Scientist: The starting design is a 67-residue minibinder against RimI, the ribosomal protein S18 acetylase of Actinomycetes.

The target is: MSDQIIDVFKADRLDAAARLFVSVFNAEPWNDRWSEASVRARLADVVATPGFVGVALQAGQDLHGFAIGHTEQWFTGRHFLLQEMCVRTDLQRQGVGAALLDALEARLVDVEQIYLLTEQDGAARRGAAQRFYERCGFRAARRTGVMTKRIPPMP

The binder is: MFKFIIRKGDEESLRAVQLILRYGRGQVSKEELEEFLKELEKKSPEAAKEARKQNEEYMKELKELRQ

The predicted pose of the binder on its target:
């Protein structure tokens, strides 16, 4: 069967998801240095988070894409944090990512917004990921930003 | 979850799934979905039949979920 299936993301798919994640994010343009073990640990933490919701594009025992995160209670209503979004490199630009987001949204009950953190192009502050999300109806937050503080390693 | 089949290399299959999902969320009208399905039928009666079946199954599951 050459068809692909969009279905819920289940914990028994973690190994396949880790393989996909490494193949995408360790390659250009991200050039990350994930091991499969570190990715699996990251994704397992997401799956174990209260309010977890996820969808995947399956092709046999492999994953061709996934979108995962969790719901959070806010004073205005429920929000969804999209924690990881991944589509196989050769399937990008074919609408697969948008379809995964549509499927994810179909599973969000009583959620008024989705938010995410995404990498930006360092030179132009525009990246392929940001442009993709904008085409899917996301907008950069005007009054909210990210603040960081480095925690030194323990001796 | 609502299982949806996307045929390899078939943009129309992917588009049908997107419209069905958006229709279930009220973001696509019944008329808009029907117009797409009629055009799809001209290209492939089998694909249109499959899309209509998937839409019917999806709508049924949504109704059960919302109860």
């Amino acid at each position: 069967m050459s068809d692909q299936i969009i279905d819920v993301f289940k914990a028994d798919r973690l190994d396949a998801a880790a393989r996909l994640f490494v193949s995408v994010f360790n390659a250009e343009p991200w050039n990350d240095r994930w091991s499969e073990a570190s990715v699996r640990a990251r994704l397992a933490d997401v799956v174990a988070t209260p309010g977890f919701v996820g969808v995947a594009l399956q092709a046999g025992q492999d994953l061709h894409g996934f979108a995962i995160g969790h719901t959070e209670q806010w004073f205005t209503g429920r929000h969804f944090l999209l924690q990881e979004m991944c589509v196989r490199t050769d399937l990008q630009r074919q609408g697969v990512g948008a379809a995964l987001l549509d499927a994810l949204e179909a599973r969000l009950v009583d959620v008024e917004q989705i938010y995410l953190l995404t990498e930006q192009d360092g030179a132009a502050r525009r990246g392929a990921a940001q442009r993709f999300y904008e085409r899917c109806g996301f907008r950069a937050a005007r009054r909210t930003g990210v603040m960081t503080k480095r925690i030194p390693p323990m001796p | 979850m609502f299982k949806f089949i996307i045929r390899k290399g078939d943009e129309e299959s992917l588009r049908a799934v997107q419209l069905i999902l958006r229709y279930g969320r009220g973001q696509v009208s019944k008329e808009e979905l029907e117009e797409f399905l009629k055009e799809l039928e001209k290209k492939s009666p089998e694909a249109a039949k499959e899309a209509r079946k998937q839409n019917e199954e999806y709508m049924k599951e949504l109704k059960e979920l919302r109860q």

How does it sit?

Colleague: It has a short strand and helices, but no settled position on the target. All structures and effects we discuss are computed predictions, plausible but not verified by measurement. Substitutions are always in the binder, and we call target residues out as such.

Scientist: K3E reverses a loop charge, and L21R adds a charge to the first helix. Neither old residue has a reliable partner. Would this mutant bind more weakly or more strongly than the parent, our best design so far?

Colleague: More weakly, by prediction. It still has no settled position, so contacts cannot say why.

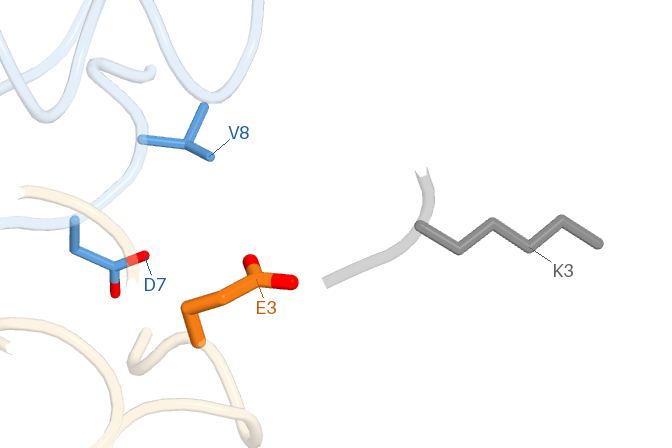
K3E near target Asp7 and Val8, with the old binder laid onto the new pose, the old side chain gray, the new one orange and target residues blue. Dashes in these pictures mark polar contacts in a single prediction; the discussion ignores those that don't recur across predictions.

Scientist: Gln18, in the first helix, also lacks a defined contact. Is Q18R worth synthesizing for tighter binding?

Colleague: Probably not; predicted binding looks unchanged. The longer, positive side chain finds no dependable partner.

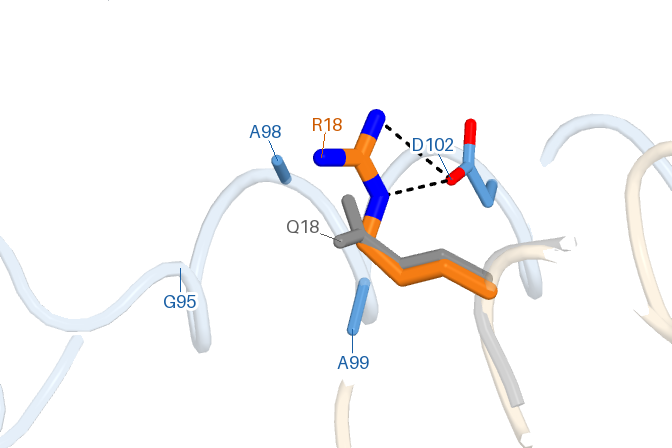
Q18R with target Gly95, Ala98, Ala99 and Asp102.

Scientist: Arg25 is similarly unplaced, farther along that helix. With R25K, would binding get stronger?

Colleague: No, it is expected to stay about the same. Lysine keeps the charge, and the placement remains uncertain.

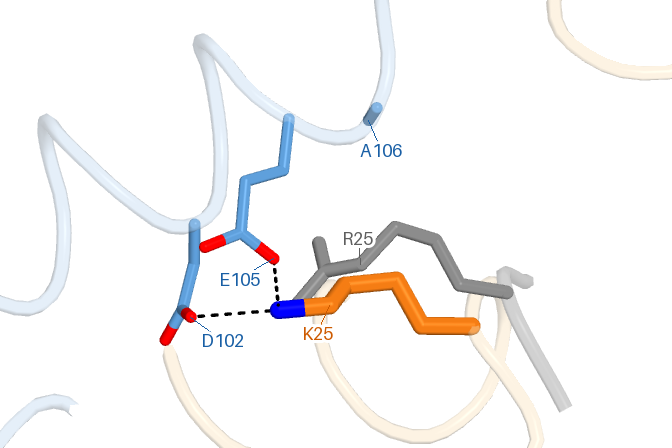
R25K with target Asp102, Glu105 and Ala106.

Scientist: F4W enlarges a strand residue with no clear partner. A labmate thinks it binds more poorly. Is that true?

Colleague: No, modelled binding is comparable. A larger ring alone does not settle the binder.

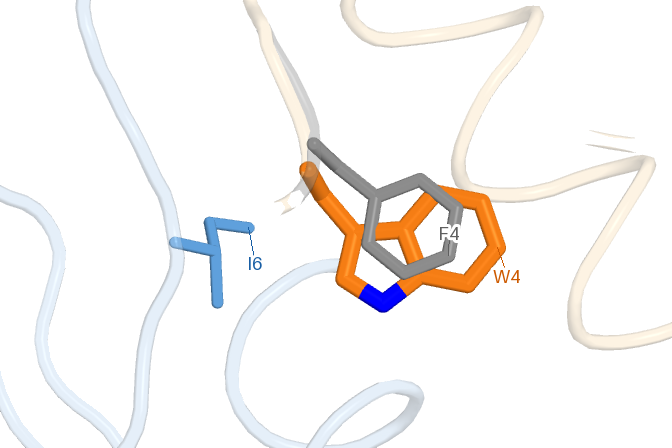
F4W with target Ile6.

Scientist: Say we engineer Y58H into the third helix, where Tyr58 has no reliable contact. Gain, loss or no real change?

Colleague: No real change is predicted. His58 grazes target Ala106, apparently too lightly to matter.

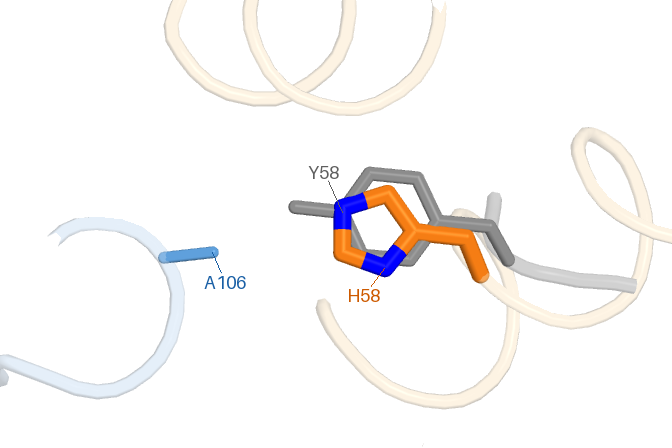
Y58H with target Ala106.

Scientist: Nearby Asn55 has no defined partner either. Would N55L bind more weakly or more strongly?

Colleague: Probably neither; the predictions are roughly equal. Trading an amide for a hydrophobic group leaves the docking unresolved, and the starting design remains the parent.

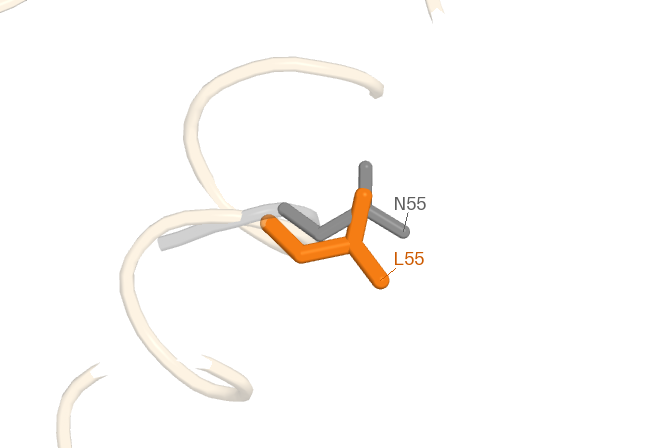
N55L, with no target residue close enough to draw.

Scientist: Arg7, in the loop just after the strand, has no established contact. Is R7P worth making?

Colleague: Yes, the predicted gain is large, and this becomes the parent. Pro7 only brushes target Asp3, but the binder now has a defined position, its Ile6 making a backbone-to-backbone hydrogen bond with target Gln4. Proline's ring restricts the backbone, so it may hold the strand's end in a shape suited to pairing.

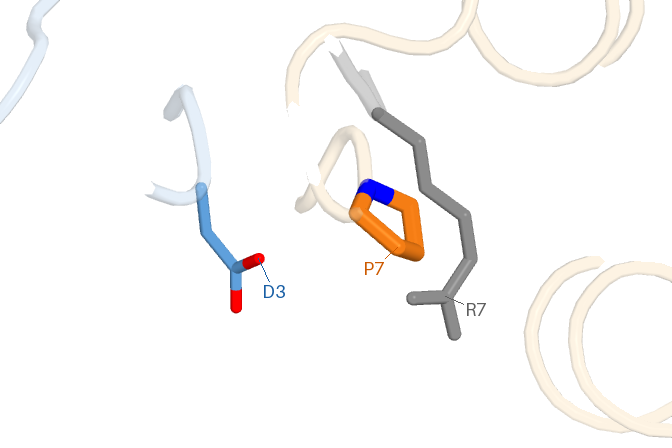
R7P with target Asp3.

Scientist: Tyr58 now grazes target Ala106. If the binder carried Y58F, would it hold more tightly?

Colleague: No, it is predicted to weaken. Phe58 keeps that faint touch, while binder Lys8 loses its packing against target Met1. The contacts do not explain how removing a hydroxyl does that.

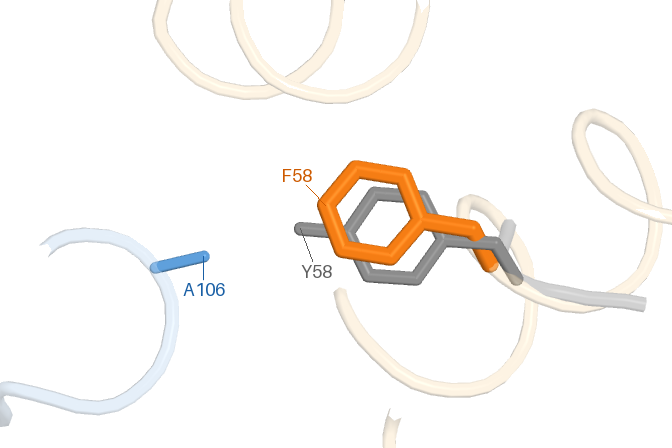
Y58F with target Ala106.

Scientist: Loop residue Phe2 rests on target Arg107. Binder Ile6, besides its backbone bond, packs against target Gln4 and Ile6. Is it true that F2D with I6T binds more poorly?

Colleague: Yes, far more poorly in the prediction, and the defined position is lost. Smaller, polar side chains probably remove useful hydrophobic packing, though neither substitution can be blamed alone.

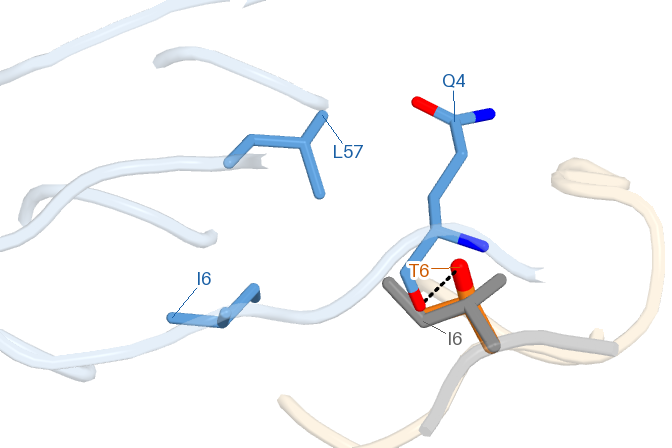
I6T with target Gln4, Ile6 and Leu57.

Scientist: Say we introduce P7V, replacing the proline that brushes target Asp3. Gain, loss or no change?

Colleague: A large predicted loss. Valine touches the same residue just as lightly. Since both arginine and valine fare much worse than proline, backbone shape probably matters more here than contact.

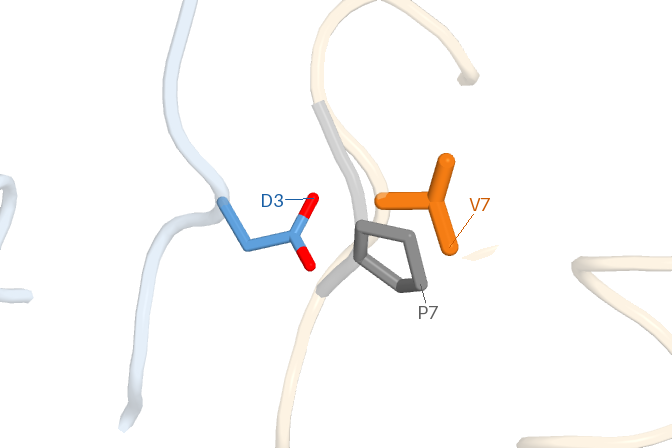
P7V with target Asp3.

Scientist: Glu11, at the start of the first helix, lies against target Gln94. Would E11P bind more weakly or more strongly?

Colleague: More strongly, by prediction, and it is carried forward. Pro11 has no steady target contact, and binder Lys8 loses its packing on target Met1, so contacts do not explain the gain. Proline often suits a helix's first turn and may stabilize this one.

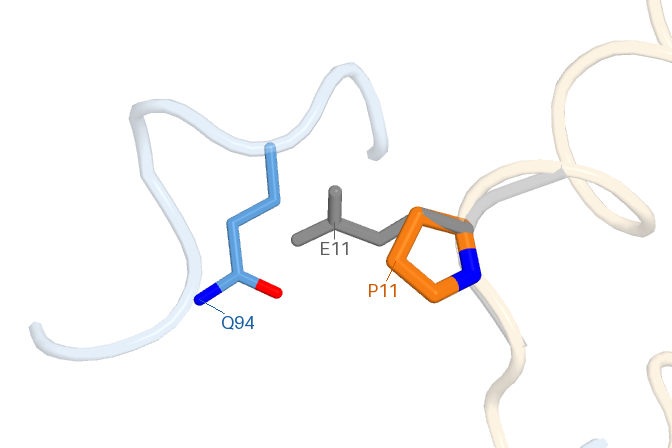
E11P with target Gln94.

Scientist: Gln18 packs against target Asp102 and hydrogen-bonds to it. Is Q18S worth synthesizing?

Colleague: Likely yes; computed binding improves, and the parent takes it on. Ser18 keeps a hydrogen bond to target Asp102 and packs against target Ala99. A short polar side chain may let the two helices sit closer.

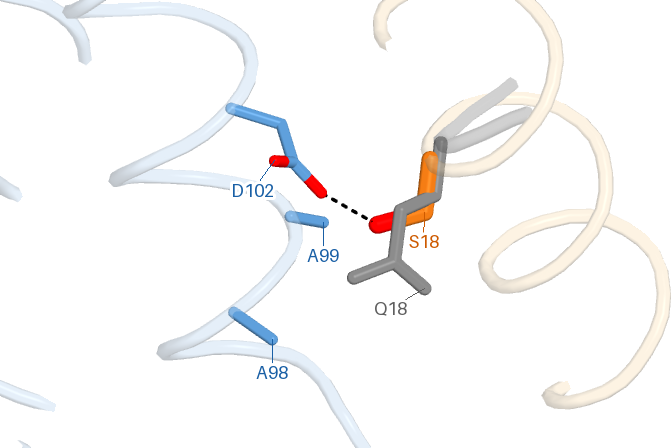
Q18S with target Ala98, Ala99 and Asp102.

Scientist: Phe4 pairs its backbone with that of target Ile6. Would F4I strengthen binding?

Colleague: No, it is expected to weaken greatly. Ile4 keeps the bond, and both it and binder Ile6 now pack against target Ile6. But binder Lys8 loses its backbone hydrogen bond to target Asp3, and binder Leu14 leaves target Ala99. Replacing a flat ring with a branched side chain may shift the binder at its neighbors' expense.

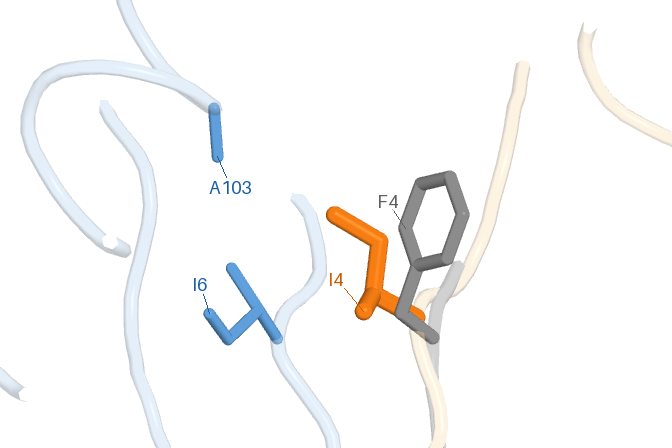
F4I with target Ile6 and Ala103.

Scientist: Strand residue Ile5 only skims target Asp3 and Gln4. My labmate expects I5A to bind more poorly. Do you agree?

Colleague: Yes, the prediction supports your labmate. Ala5 skims target Gln4 and Ile5, while binder Lys3 stops packing against target Ile5. Isoleucine favors strand geometry more than alanine does, so it may brace this segment.

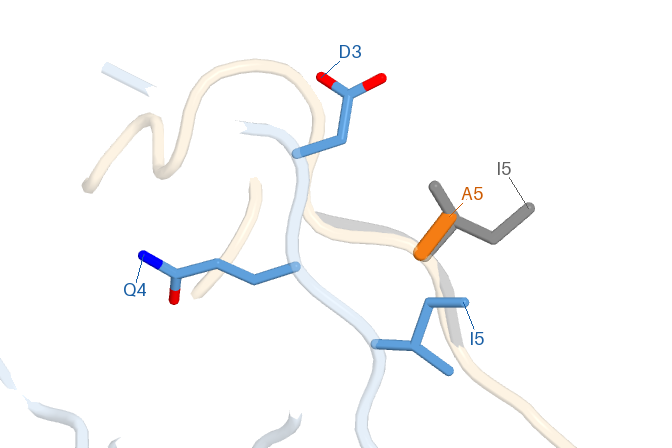
I5A with target Asp3, Gln4 and Ile5.

Scientist: Leu14, in the first helix, covers target Gly95, Val96 and Ala99. Say we engineer L14K. Gain, loss or no real change?

Colleague: A large loss, as modelled. Lys14 hydrogen-bonds to the backbone of target Gln94 but keeps only Val96 of those three target partners, and binder Ile6 gains packing on target Ile6. The new bond probably cannot repay the cost of putting a charge on a nonpolar patch.

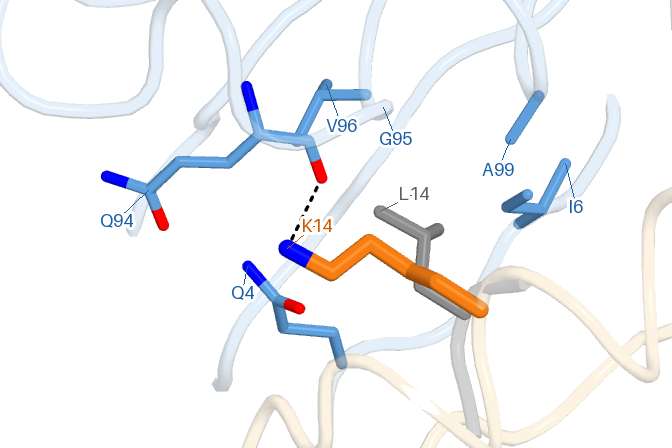
L14K with target Gln4, Ile6, Gln94, Gly95, Val96 and Ala99.

Scientist: Binder Ile6 pairs with and packs against target Gln4, while binder Ser18 meets target Ala99 and Asp102. Would I6L with S18M be weaker or stronger?

Colleague: Much weaker, the prediction says. Leu6 keeps those contacts and adds target Ile6. Met18 lies against target Ala98 and Ala99 but loses the hydrogen bond to target Asp102. That loss or the added bulk may be responsible, though leucine could contribute.

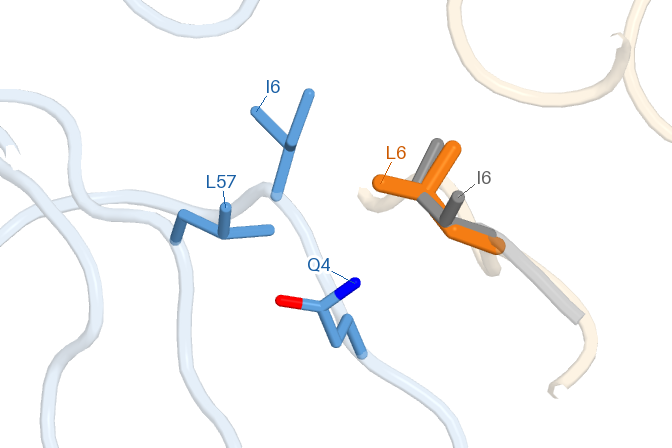
I6L with target Gln4, Ile6 and Leu57.

Scientist: In the current parent, loop residue Lys8 rests on target Met1 and makes a backbone hydrogen bond to target Asp3. Is K8H worth making together with S18M, which replaces the serine bonded to target Asp102?

Colleague: No, predicted binding is far worse. His8 keeps both contacts and adds a hydrogen bond to the backbone of target Met1. Met18 again lies on target Ala98 and Ala99 without serine's bond. Being common to both mutants, methionine is the suspect, but it is not tested alone.

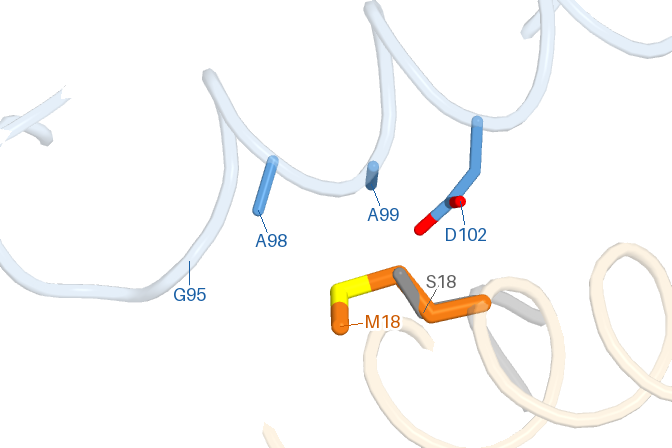
S18M with target Gly95, Ala98, Ala99 and Asp102.

Scientist: Phe2 sits against target Ala106 and Arg107. If the binder carried F2W, would binding get stronger?

Colleague: No, it is computed to stay about the same, so Phe2 remains. Trp2 covers target Ala103 and Arg107, trading one alanine for another. This spot seems to accept either ring.

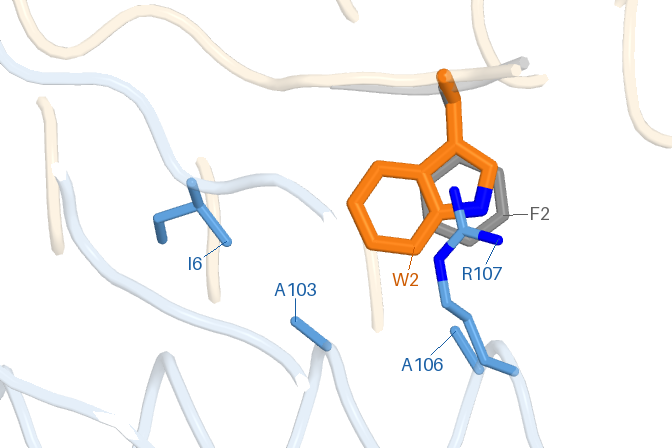
F2W with target Ile6, Ala103, Ala106 and Arg107.

Scientist: Phe4 pairs with target Ile6, and binder Leu14 covers target Gly95, Val96 and Ala99. Is it true, as my labmate thinks, that F4W with L14Y binds more poorly?

Colleague: No, it is predicted to bind more strongly, and both are kept. Trp4 retains the backbone pairing. Tyr14 packs against target Leu57, Gly95 and Val96 and hydrogen-bonds to target Gln4. Binder Met1 now packs against target Arg107, where binder Phe2 swaps packing for a backbone hydrogen bond, and binder Ser18 gains a bond to the backbone of target Ala99. Tyrosine may suit a nonpolar patch with a polar rim. F4W alone looks neutral, but only in a parent with no settled position, so the credit cannot be divided.

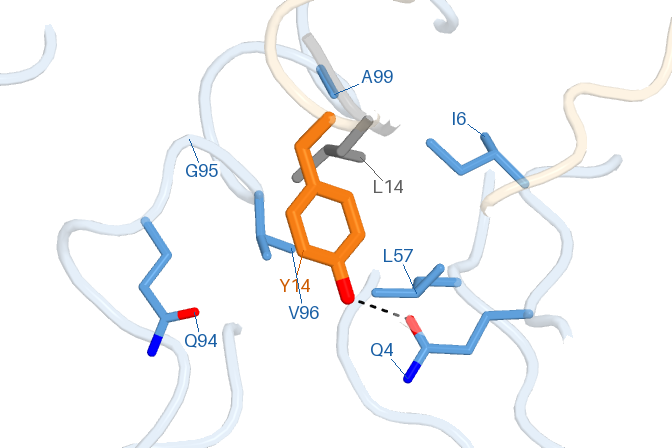
L14Y with target Gln4, Ile6, Leu57, Gln94, Gly95, Val96 and Ala99.

Scientist: Which design is best overall?

Colleague: That one, carrying F4W, R7P, E11P, L14Y and Q18S. It is predicted to bind far better than the start, with a confidently modelled interface.

Its sequence is: MFKWIIPKGDPESYRAVSLILRYGRGQVSKEELEEFLKELEKKSPEAAKEARKQNEEYMKELKELRQ

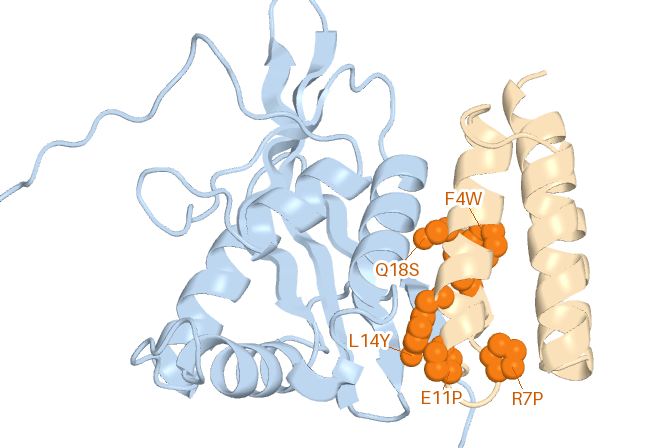
The final complex, with the target pale blue, the binder pale orange and side chains that differ from the start as orange spheres.

Scientist: What does this target want from a binder?

Colleague: The predictions favor a strand and a helix working together. Binder positions 4 and 6 pair backbones with target Ile6 and Gln4, respectively. The preferred side chains are an aromatic at 4, isoleucine at 5 and 6, and especially proline at 7. On either side, binder Met1 and Phe2 meet target Arg107, and binder Lys8 holds target Met1 and Asp3.

On the helix, they favor proline at 11, a large uncharged residue such as tyrosine at 14, and a small hydrogen-bond donor at 18. In the final model, binder Leu21 packs against target Asp102 and Ala103. Binder Arg22 and Arg25 form salt bridges with target Asp102, and the latter also with target Glu105, suggesting that positive charge suits this end.

They argue against lysine at 14, isoleucine at 4, alanine at 5, valine at 7 and phenylalanine at 58. From paired substitutions only, they also discourage methionine at 18 and small polar residues at 2 and 6.